User: The target is a bacterial DUF2188 domain-containing protein, with this sequence: MARTIYRVLPEGGDWKVTRSGTRLAGYARKDDAIDYGRRSALADQPSQLVISRADGTFETEYTYGNDPYPPPG

The starting binder is an antibody Fv: VH: QVQLVQSGAEVKKPGASVKVSCKASGYTFTNYLIHWVRQAPGQGLEWVGWIDPKEGVTFYAQKFRGRVTMTRDTSISTAYMELSRLRSDDTAVYYCARMGGGSYINALDYWGRGTLVTVSS VL: QAVLTQPPSVSGAPGQRVTISCTGSSSNIGAGNDVHWYQQLPGTAPKLLIYGNSNRLSGVPDRFSGSKSGTSASLAITGLQAEDEADYYCQSLDLSLIGTVFGGGTQLTVL

Folding the sequences together gives this model.
Amino acid sequence: MARTIYRVLPEGGDWKVTRSGTRLAGYARKDDAIDYGRRSALADQPSQLVISRADGTFETEYTYGNDPYPPPG
Amino acid sequence: QVQLVQSGAEVKKPGASVKVSCKASGYTFTNYLIHWVRQAPGQGLEWVGWIDPKEGVTFYAQKFRGRVTMTRDTSISTAYMELSRLRSDDTAVYYCARMGGGSYINALDYWGRGTLVTVSS
Amino acid sequence: QAVLTQPPSVSGAPGQRVTISCTGSSSNIGAGNDVHWYQQLPGTAPKLLIYGNSNRLSGVPDRFSGSKSGTSASLAITGLQAEDEADYYCQSLDLSLIGTVFGGGTQLTVL
Repeated sequence: MARTIYRVLPEGGDWKVTRSGTRLAGYARKDDAIDYGRRSALADQPSQLVISRADGTFETEYTYGNDPYPPPG
Repeated sequence: QVQLVQSGAEVKKPGASVKVSCKASGYTFTNYLIHWVRQAPGQGLEWVGWIDPKEGVTFYAQKFRGRVTMTRDTSISTAYMELSRLRSDDTAVYYCARMGGGSYINALDYWGRGTLVTVSS
Repeated sequence: QAVLTQPPSVSGAPGQRVTISCTGSSSNIGAGNDVHWYQQLPGTAPKLLIYGNSNRLSGVPDRFSGSKSGTSASLAITGLQAEDEADYYCQSLDLSLIGTVFGGGTQLTVL
């Protein structure tokens, strides 16, 4: 299994958080969307949080947790 | 050999606070979330919250917000849970548990033995 | 008050098969989140038994098996033995709570 991808994206002047393409929440402030996305991704490891700019382009990303398929033991 | 060693049993009066410790060994403490789960006598498991030891980020179940604080000391690989304004229905065994990575995705793969907190007047 | 619903008790005779159900919702199992199972022997901490819906932890007998479908999961125990008498809990991530949710637990009695 690959990492679960959380995204912080612009949404009509506001911000949304998605998980694997499914909208989870919306926020007026980007910082609030990032905070929600970070906590959601931390709780759902292995994961990645991808943050967009207001124009929808890539800004930065964070990776949480180890490789989802490490050898046993 | 992953171990989570918890502090000893506590007896408290209503209105007091309790701070339970959970010392980790056998793995890199900062790489795994620590969850706190409680179990009242004869009852099921109830999730309290988690802490990411790396950055100290926390998240608490709604029922406990405003009364619980989770902290850690990375220099001694120890997580803490403090519960304030105790009530008699806070009497429970409090467990710490590690959230597994890799193959054990979001499972609680190792548990402490539990700390009995008794709240009585 | 448990988020995931389990029967309070199940029972079976030695050698029989029993199943324990775990029913969730769209915010947990129904969101595609894995189900994990824990065994709790009397007076002890829970221990991980099945992870990722169907994977046995090392040392768990192959008579324990798990499955998931839709919003529900199931733990099956075949060849039931006296030492299987314990409480069993399911657990999953809940996206609305941003945390872990448990079933109410199932007391297994071996007759």

Where do they meet?

Expert: Every structure and binding outcome here is computed, and none is measured. Numbering is sequential along each chain rather than by an antibody scheme.

The site centres on a helical stretch of the target carrying Y36, R39, S40, L42 and A43, covered by heavy-chain W50, D52, V57 and F59 of CDR-H2 and light-chain L93 and I98 of CDR-L3. CDR-H3 meets the target loop of D44, Q45 and P46. Target R19, on a strand, is held by light-chain A31, N33 and L95. Each mutant is compared with the reference, the best design so far.

User: What does light-chain L95I do?

Expert: Light-chain L95I is predicted to improve binding and becomes the reference. Leucine and isoleucine both rest against target R19, so the contacts do not explain the gain. Branching closer to the backbone may simply fit better here.

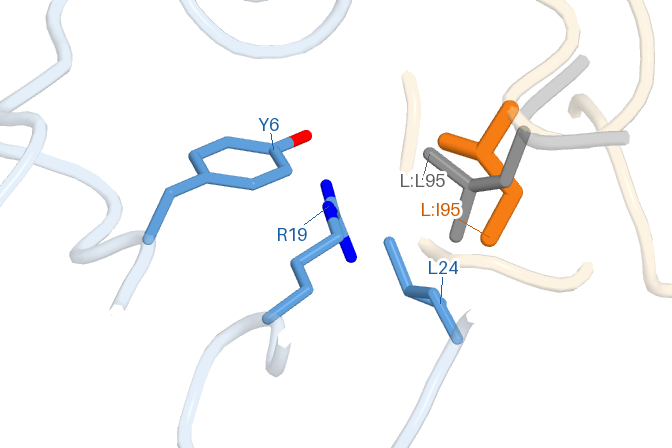
Light-chain L95I is shown by target Y6, R19 and L24, with the old side chain gray, the new one orange and target residues blue. Dashes in these pictures mark polar contacts in a single prediction; a bond that most other predictions lack is treated as absent in the text.

User: And heavy-chain S103G with N106E?

Expert: S103G with N106E brings a large predicted loss. In the reference, heavy-chain S103 has no lasting target contact, while N106 hydrogen-bonds to the backbone of target Q45. The mutant cannot be placed reliably. Glutamate may be repelled by nearby target D44, though neither swap is tested alone.

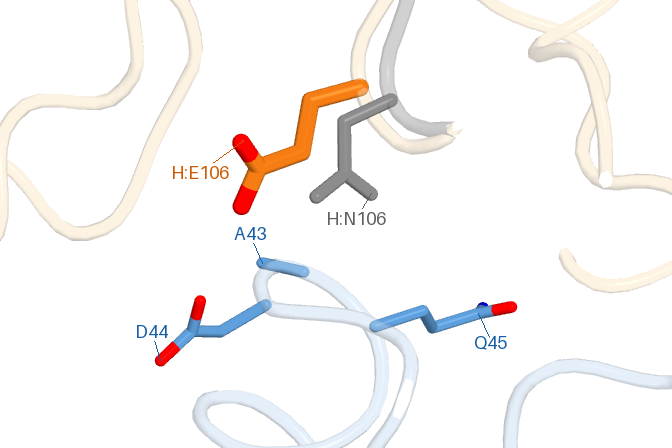
Heavy-chain N106E is overlaid on the reference pose beside target A43, D44 and Q45.

User: How about heavy-chain G101V?

Expert: Predicted affinity falls sharply with G101V. The CDR-H3 glycine grazes target N66 and Y69, whereas valine grazes Q45 and G65. The binder shifts, separating heavy-chain D52 from target L42, and heavy-chain I105 from target Q45 and P46. A branched, nonpolar side chain seems to disturb the loop while offering little in return.

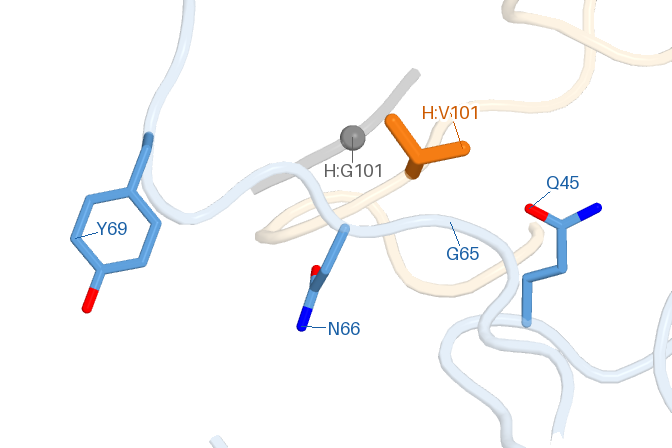
Heavy-chain G101V appears with target Q45, G65, N66 and Y69.

User: What about heavy-chain Y27I with light-chain N33D?

Expert: Y27I with N33D is far inferior by the score. Heavy-chain Y27 has no stable target partner, but light-chain N33 hydrogen-bonds to target R19. Aspartate might look like a natural match for arginine, yet the mutant has no dependable pose. The cause could equally be a change in CDR-H1 shape on losing the tyrosine.

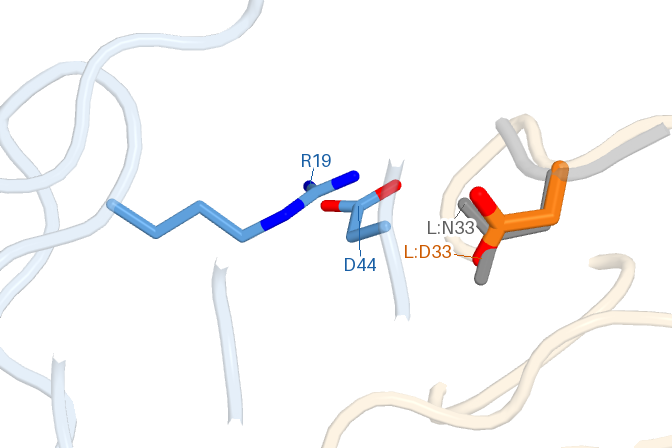
Light-chain N33D is superimposed on the reference pose near target R19 and D44.

User: How do heavy-chain F59E and Y104L fare?

Expert: F59E and Y104L give a predicted gain, and both are carried forward. Where phenylalanine lies against target R39, glutamate forms a salt bridge with it. Heavy-chain position 104 makes no consistent contact before or after, and heavy-chain I105 lets go of target Q45 and P46. Charge pairing is a plausible source of the gain, although Y104L may contribute indirectly.

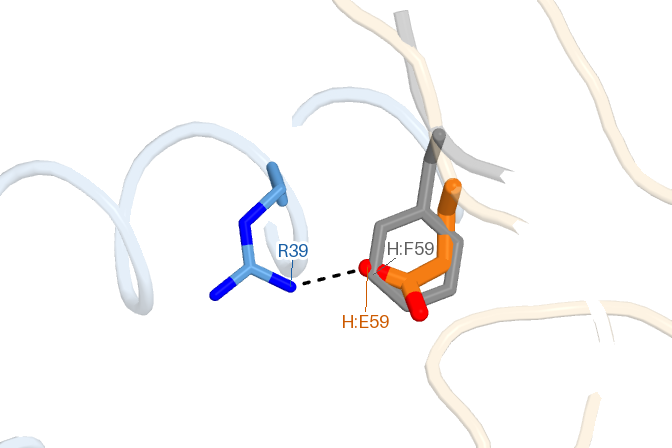
Heavy-chain F59E is drawn beside target R39.

User: What happens with heavy-chain Y32P and L33K?

Expert: Y32P and L33K are predicted to destabilize the complex severely. The original CDR-H1 residues touch the target only lightly, Y32 at target N66 and L33 at target L42, A43 and Q45. No trustworthy pose emerges afterwards. Proline may distort the loop, or lysine may bury an unpaired charge.

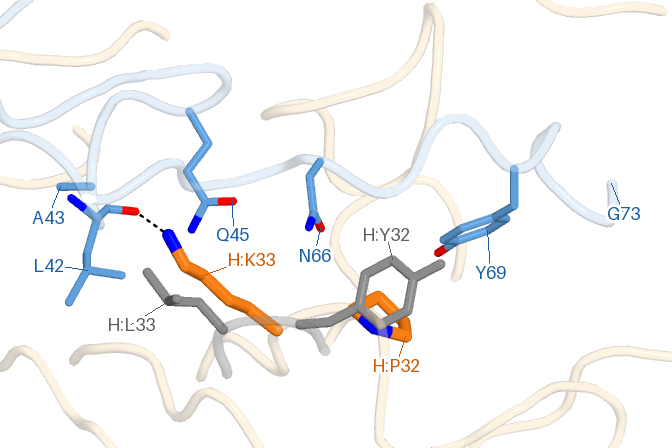
Heavy-chain L33K and Y32P are shown with target L42, A43, Q45 and N66.

User: And heavy-chain L33N alone?

Expert: L33N causes a large predicted loss, leaving the binder's placement uncertain. This isolates the leucine, which matters despite only brushing target L42, A43 and Q45. Asparagine is similar in size but polar, suggesting that this spot needs a hydrophobic side chain.

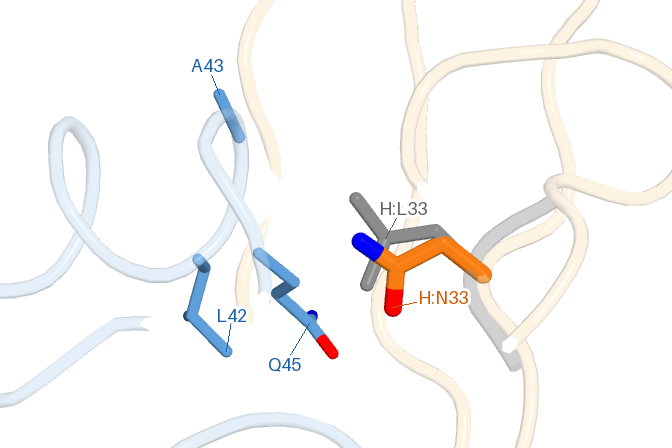
Heavy-chain L33N is laid over the reference pose by target L42, A43 and Q45.

User: What do heavy-chain E59D and N106H do?

Expert: E59D and N106H are predicted to impair binding. The shorter acid retains the salt bridge to target R39. Histidine keeps the hydrogen bond to the target Q45 backbone and adds packing and a hydrogen bond with target D44, but heavy-chain M99 loses target Q45. These contacts do not clearly explain the loss.

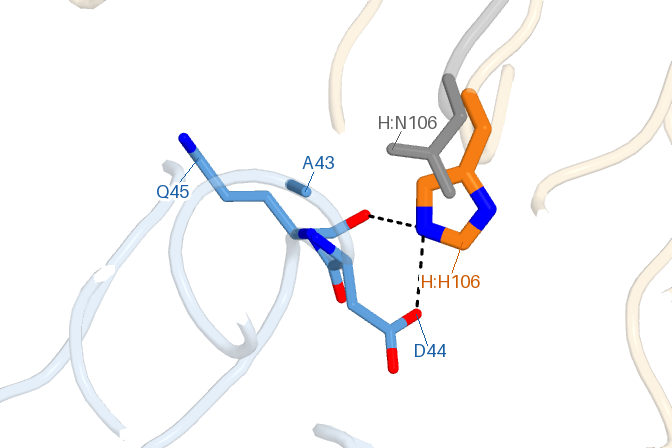
Heavy-chain N106H appears beside target A43, D44 and Q45.

User: How about heavy-chain M99N with N106I?

Expert: With M99N and N106I, predicted affinity falls steeply. Heavy-chain position 99 stops packing against target Q45. Isoleucine rests on target Q45 and P46, but its side chain cannot replace asparagine's hydrogen bond, and the binder moves. Either lost interaction could be responsible.

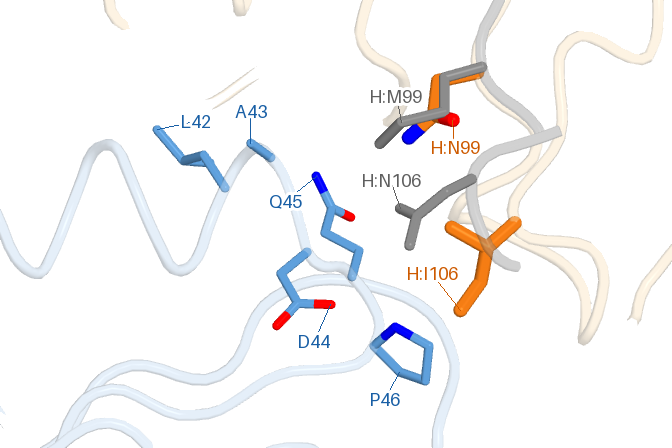
Heavy-chain N106I and M99N are drawn with target L42 through P46.

User: And heavy-chain L33W with E59L?

Expert: L33W with E59L is predicted to impair binding greatly, and no reliable pose results. Leucine at heavy-chain 59 cannot form the salt bridge to target R39. Tryptophan is hydrophobic, but may be too bulky for the space beside target L42, A43 and Q45.

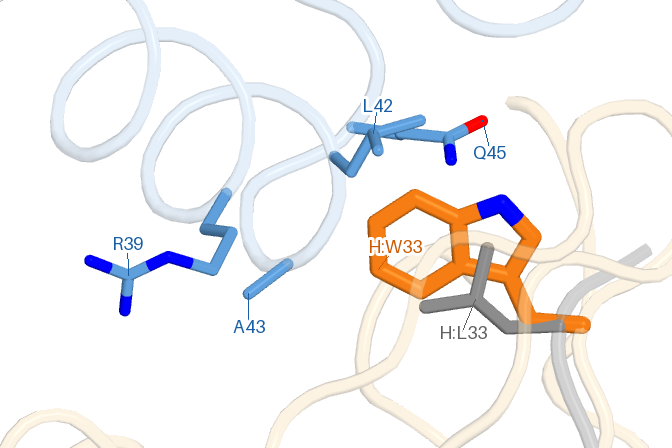
Heavy-chain L33W is overlaid on the reference pose near target R39, L42, A43 and Q45.

User: What comes of heavy-chain W50D and E59W?

Expert: W50D with E59W is far inferior by the score. In the reference, heavy-chain W50 spans target R39, L42 and A43, while heavy-chain E59 pairs with that arginine. The mutant's contacts are uncertain, but removing both the broad ring and the acid from their places probably undermines the hold on the helix.

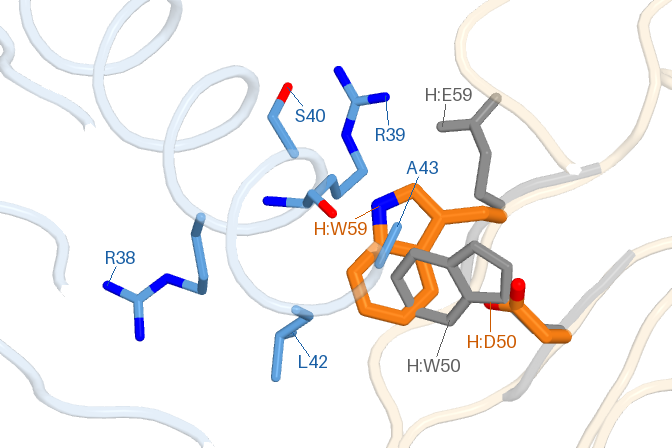
Heavy-chain W50D and E59W are superimposed on the reference pose by target R38, R39, S40, L42 and A43.

User: What about heavy-chain I105N with light-chain I98D?

Expert: A large predicted loss follows from I105N and I98D. In the reference, heavy-chain I105 contacts target M1, and light-chain I98 sits against target Y36 and R39. The mutant lacks a convincing pose. Both swaps put polar groups in place of nonpolar packing, which may cost more than an acid near target R39 could recover.

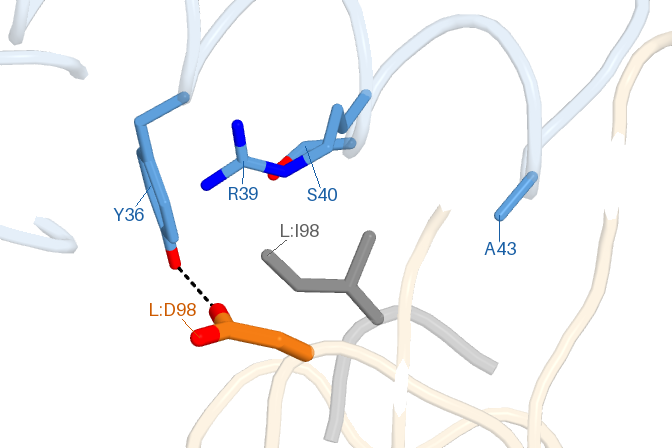
Light-chain I98D is shown with target Y36, R39, S40 and A43.

User: How do heavy-chain G101N and S103G fare?

Expert: Predicted affinity rises with G101N and S103G, making this mutant the reference. Neither position has a steady contact just beforehand. Now heavy-chain N101 nestles against target Q45 and G65, and its backbone hydrogen-bonds to that of target N66, which heavy-chain G103 skims. The pose shifts, and heavy-chain M99 and N106 give up their contacts with target Q45.

Asparagine may suit this polar surface better than valine does, and glycine may help the loop adjust, but their effects are not separated.

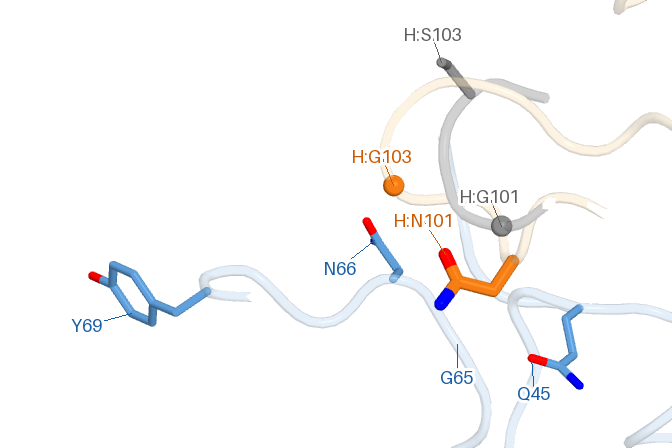
Heavy-chain G101N and S103G appear with target Q45, G65, N66 and Y69.

User: And heavy-chain E59Y with light-chain A31D?

Expert: E59Y and A31D are predicted to destabilize the complex. Tyrosine trades the salt bridge with target R39 for packing, while aspartate replaces a backbone hydrogen bond to target R19 with a salt bridge. Heavy-chain I105 and N106 gain contacts with target P46 and D44, respectively, and light-chain I95 reaches target L24. However, heavy-chain N101 loses its backbone bond to target N66. The additions apparently fail to repay the losses.

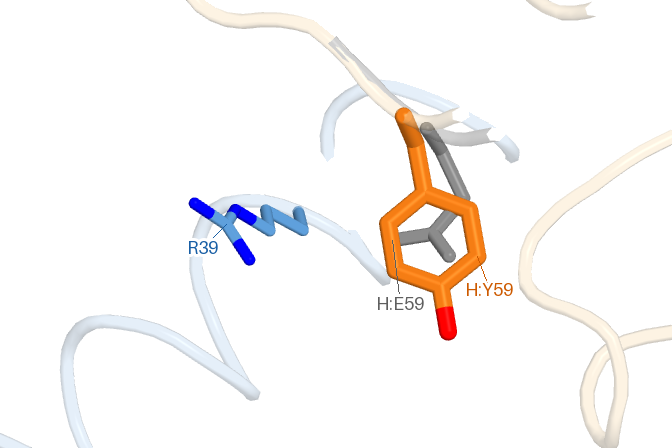
Heavy-chain E59Y is drawn next to target R39.

User: What do heavy-chain G26W and L33E do?

Expert: G26W and L33E sharply lower predicted affinity, with no clear pose remaining. Heavy-chain G26 has no regular target contact, though tryptophan could strain its loop. Glutamate beside target L42, A43 and Q45 fits the pattern of losses whenever heavy-chain L33 is replaced.

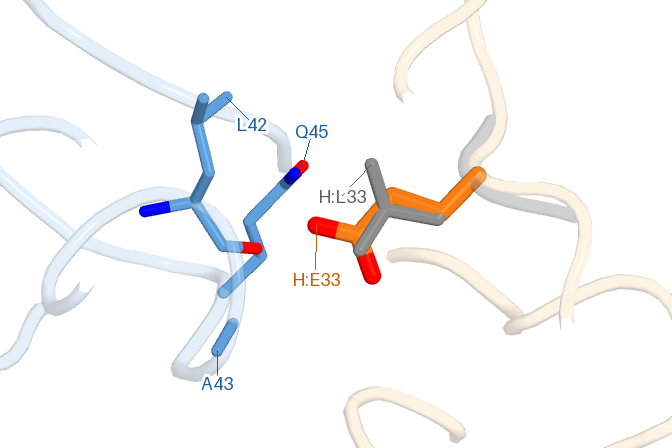
Heavy-chain L33E is laid over the reference pose beside target L42, A43 and Q45.

User: How about heavy-chain Y32L with V57M?

Expert: Y32L with V57M is inferior by the score. Heavy-chain position 32 holds no steady contact either way. Methionine keeps valine's packing with target R39 and L42 and extends to R38, but the binder shifts and heavy-chain N101 loses target G65 and N66. Extra reach on the helix may come at the loop's expense.

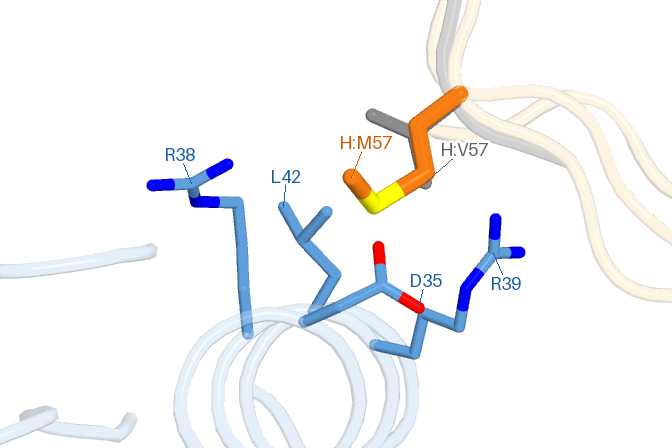
Heavy-chain V57M is shown among target D35, R38, R39 and L42.

User: And heavy-chain G103R with light-chain L93V?

Expert: G103R and L93V produce a large predicted loss. Arginine grazes target P68 where glycine skims N66, and the smaller valine keeps target D44 but loses A43. In the shifted pose, heavy-chain L33 and M99 pick up target L42 and Q45, respectively. The backbone pairing of heavy-chain N101 with target N66 gives way to a different hydrogen bond, and light-chain A31 releases target R19. Either a stiffer loop or reduced packing could unseat the binder.

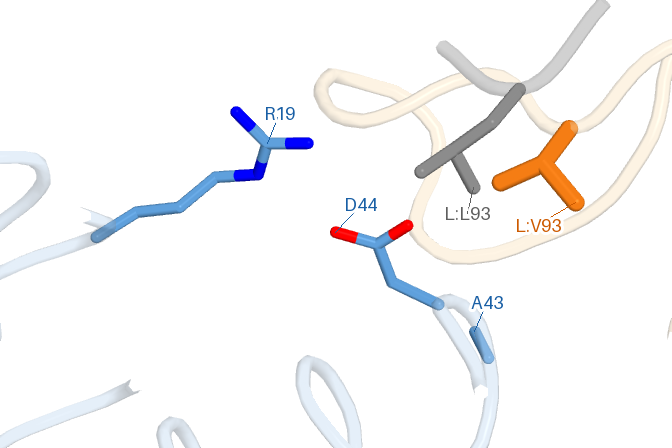
Light-chain L93V appears with target R19, A43 and D44.

User: Which design is best overall?

Expert: The design carrying light-chain L95I and heavy-chain F59E, G101N, S103G and Y104L leads. It is far superior to the start by the score, with a confidently predicted interface.

Its sequence is: VH: QVQLVQSGAEVKKPGASVKVSCKASGYTFTNYLIHWVRQAPGQGLEWVGWIDPKEGVTEYAQKFRGRVTMTRDTSISTAYMELSRLRSDDTAVYYCARMGNGGLINALDYWGRGTLVTVSS VL: QAVLTQPPSVSGAPGQRVTISCTGSSSNIGAGNDVHWYQQLPGTAPKLLIYGNSNRLSGVPDRFSGSKSGTSASLAITGLQAEDEADYYCQSLDISLIGTVFGGGTQLTVL

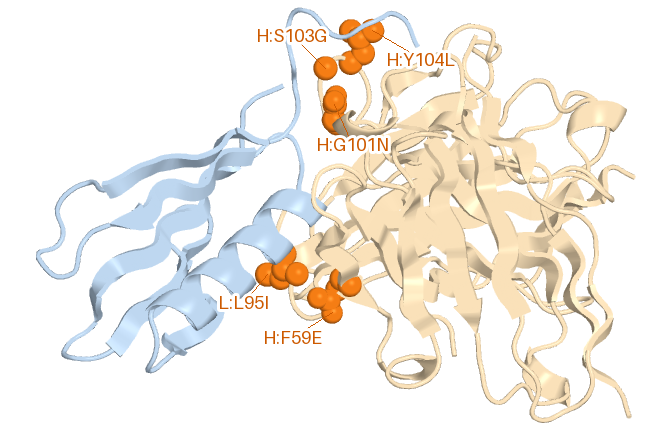
The whole final complex shows the target in pale blue, the binder in pale orange and side chains differing from the start as orange spheres.

User: What does this target want from a binder?

Expert: On the target helix, the predictions favor hydrophobic cover from aromatic heavy-chain W50 and aliphatic heavy-chain V57 and light-chain L93 and I98. Alongside them, heavy-chain D52 meets target L42, and a glutamate at heavy-chain 59 pairs with target R39. Around target R19, they favor light-chain A31 and N33 for hydrogen bonds and I95 for packing. Facing target Q45, G65 and N66, they favor polar heavy-chain N101 together with flexible G103.

The clearest things to avoid are valine at heavy-chain 101 and replacing heavy-chain L33, however slight its contacts look. Paired swaps also argue against acids at heavy-chain 50 or light-chain 98, and against changing heavy-chain N106. Added contacts alone do not ensure a predicted gain, especially when others are lost in exchange.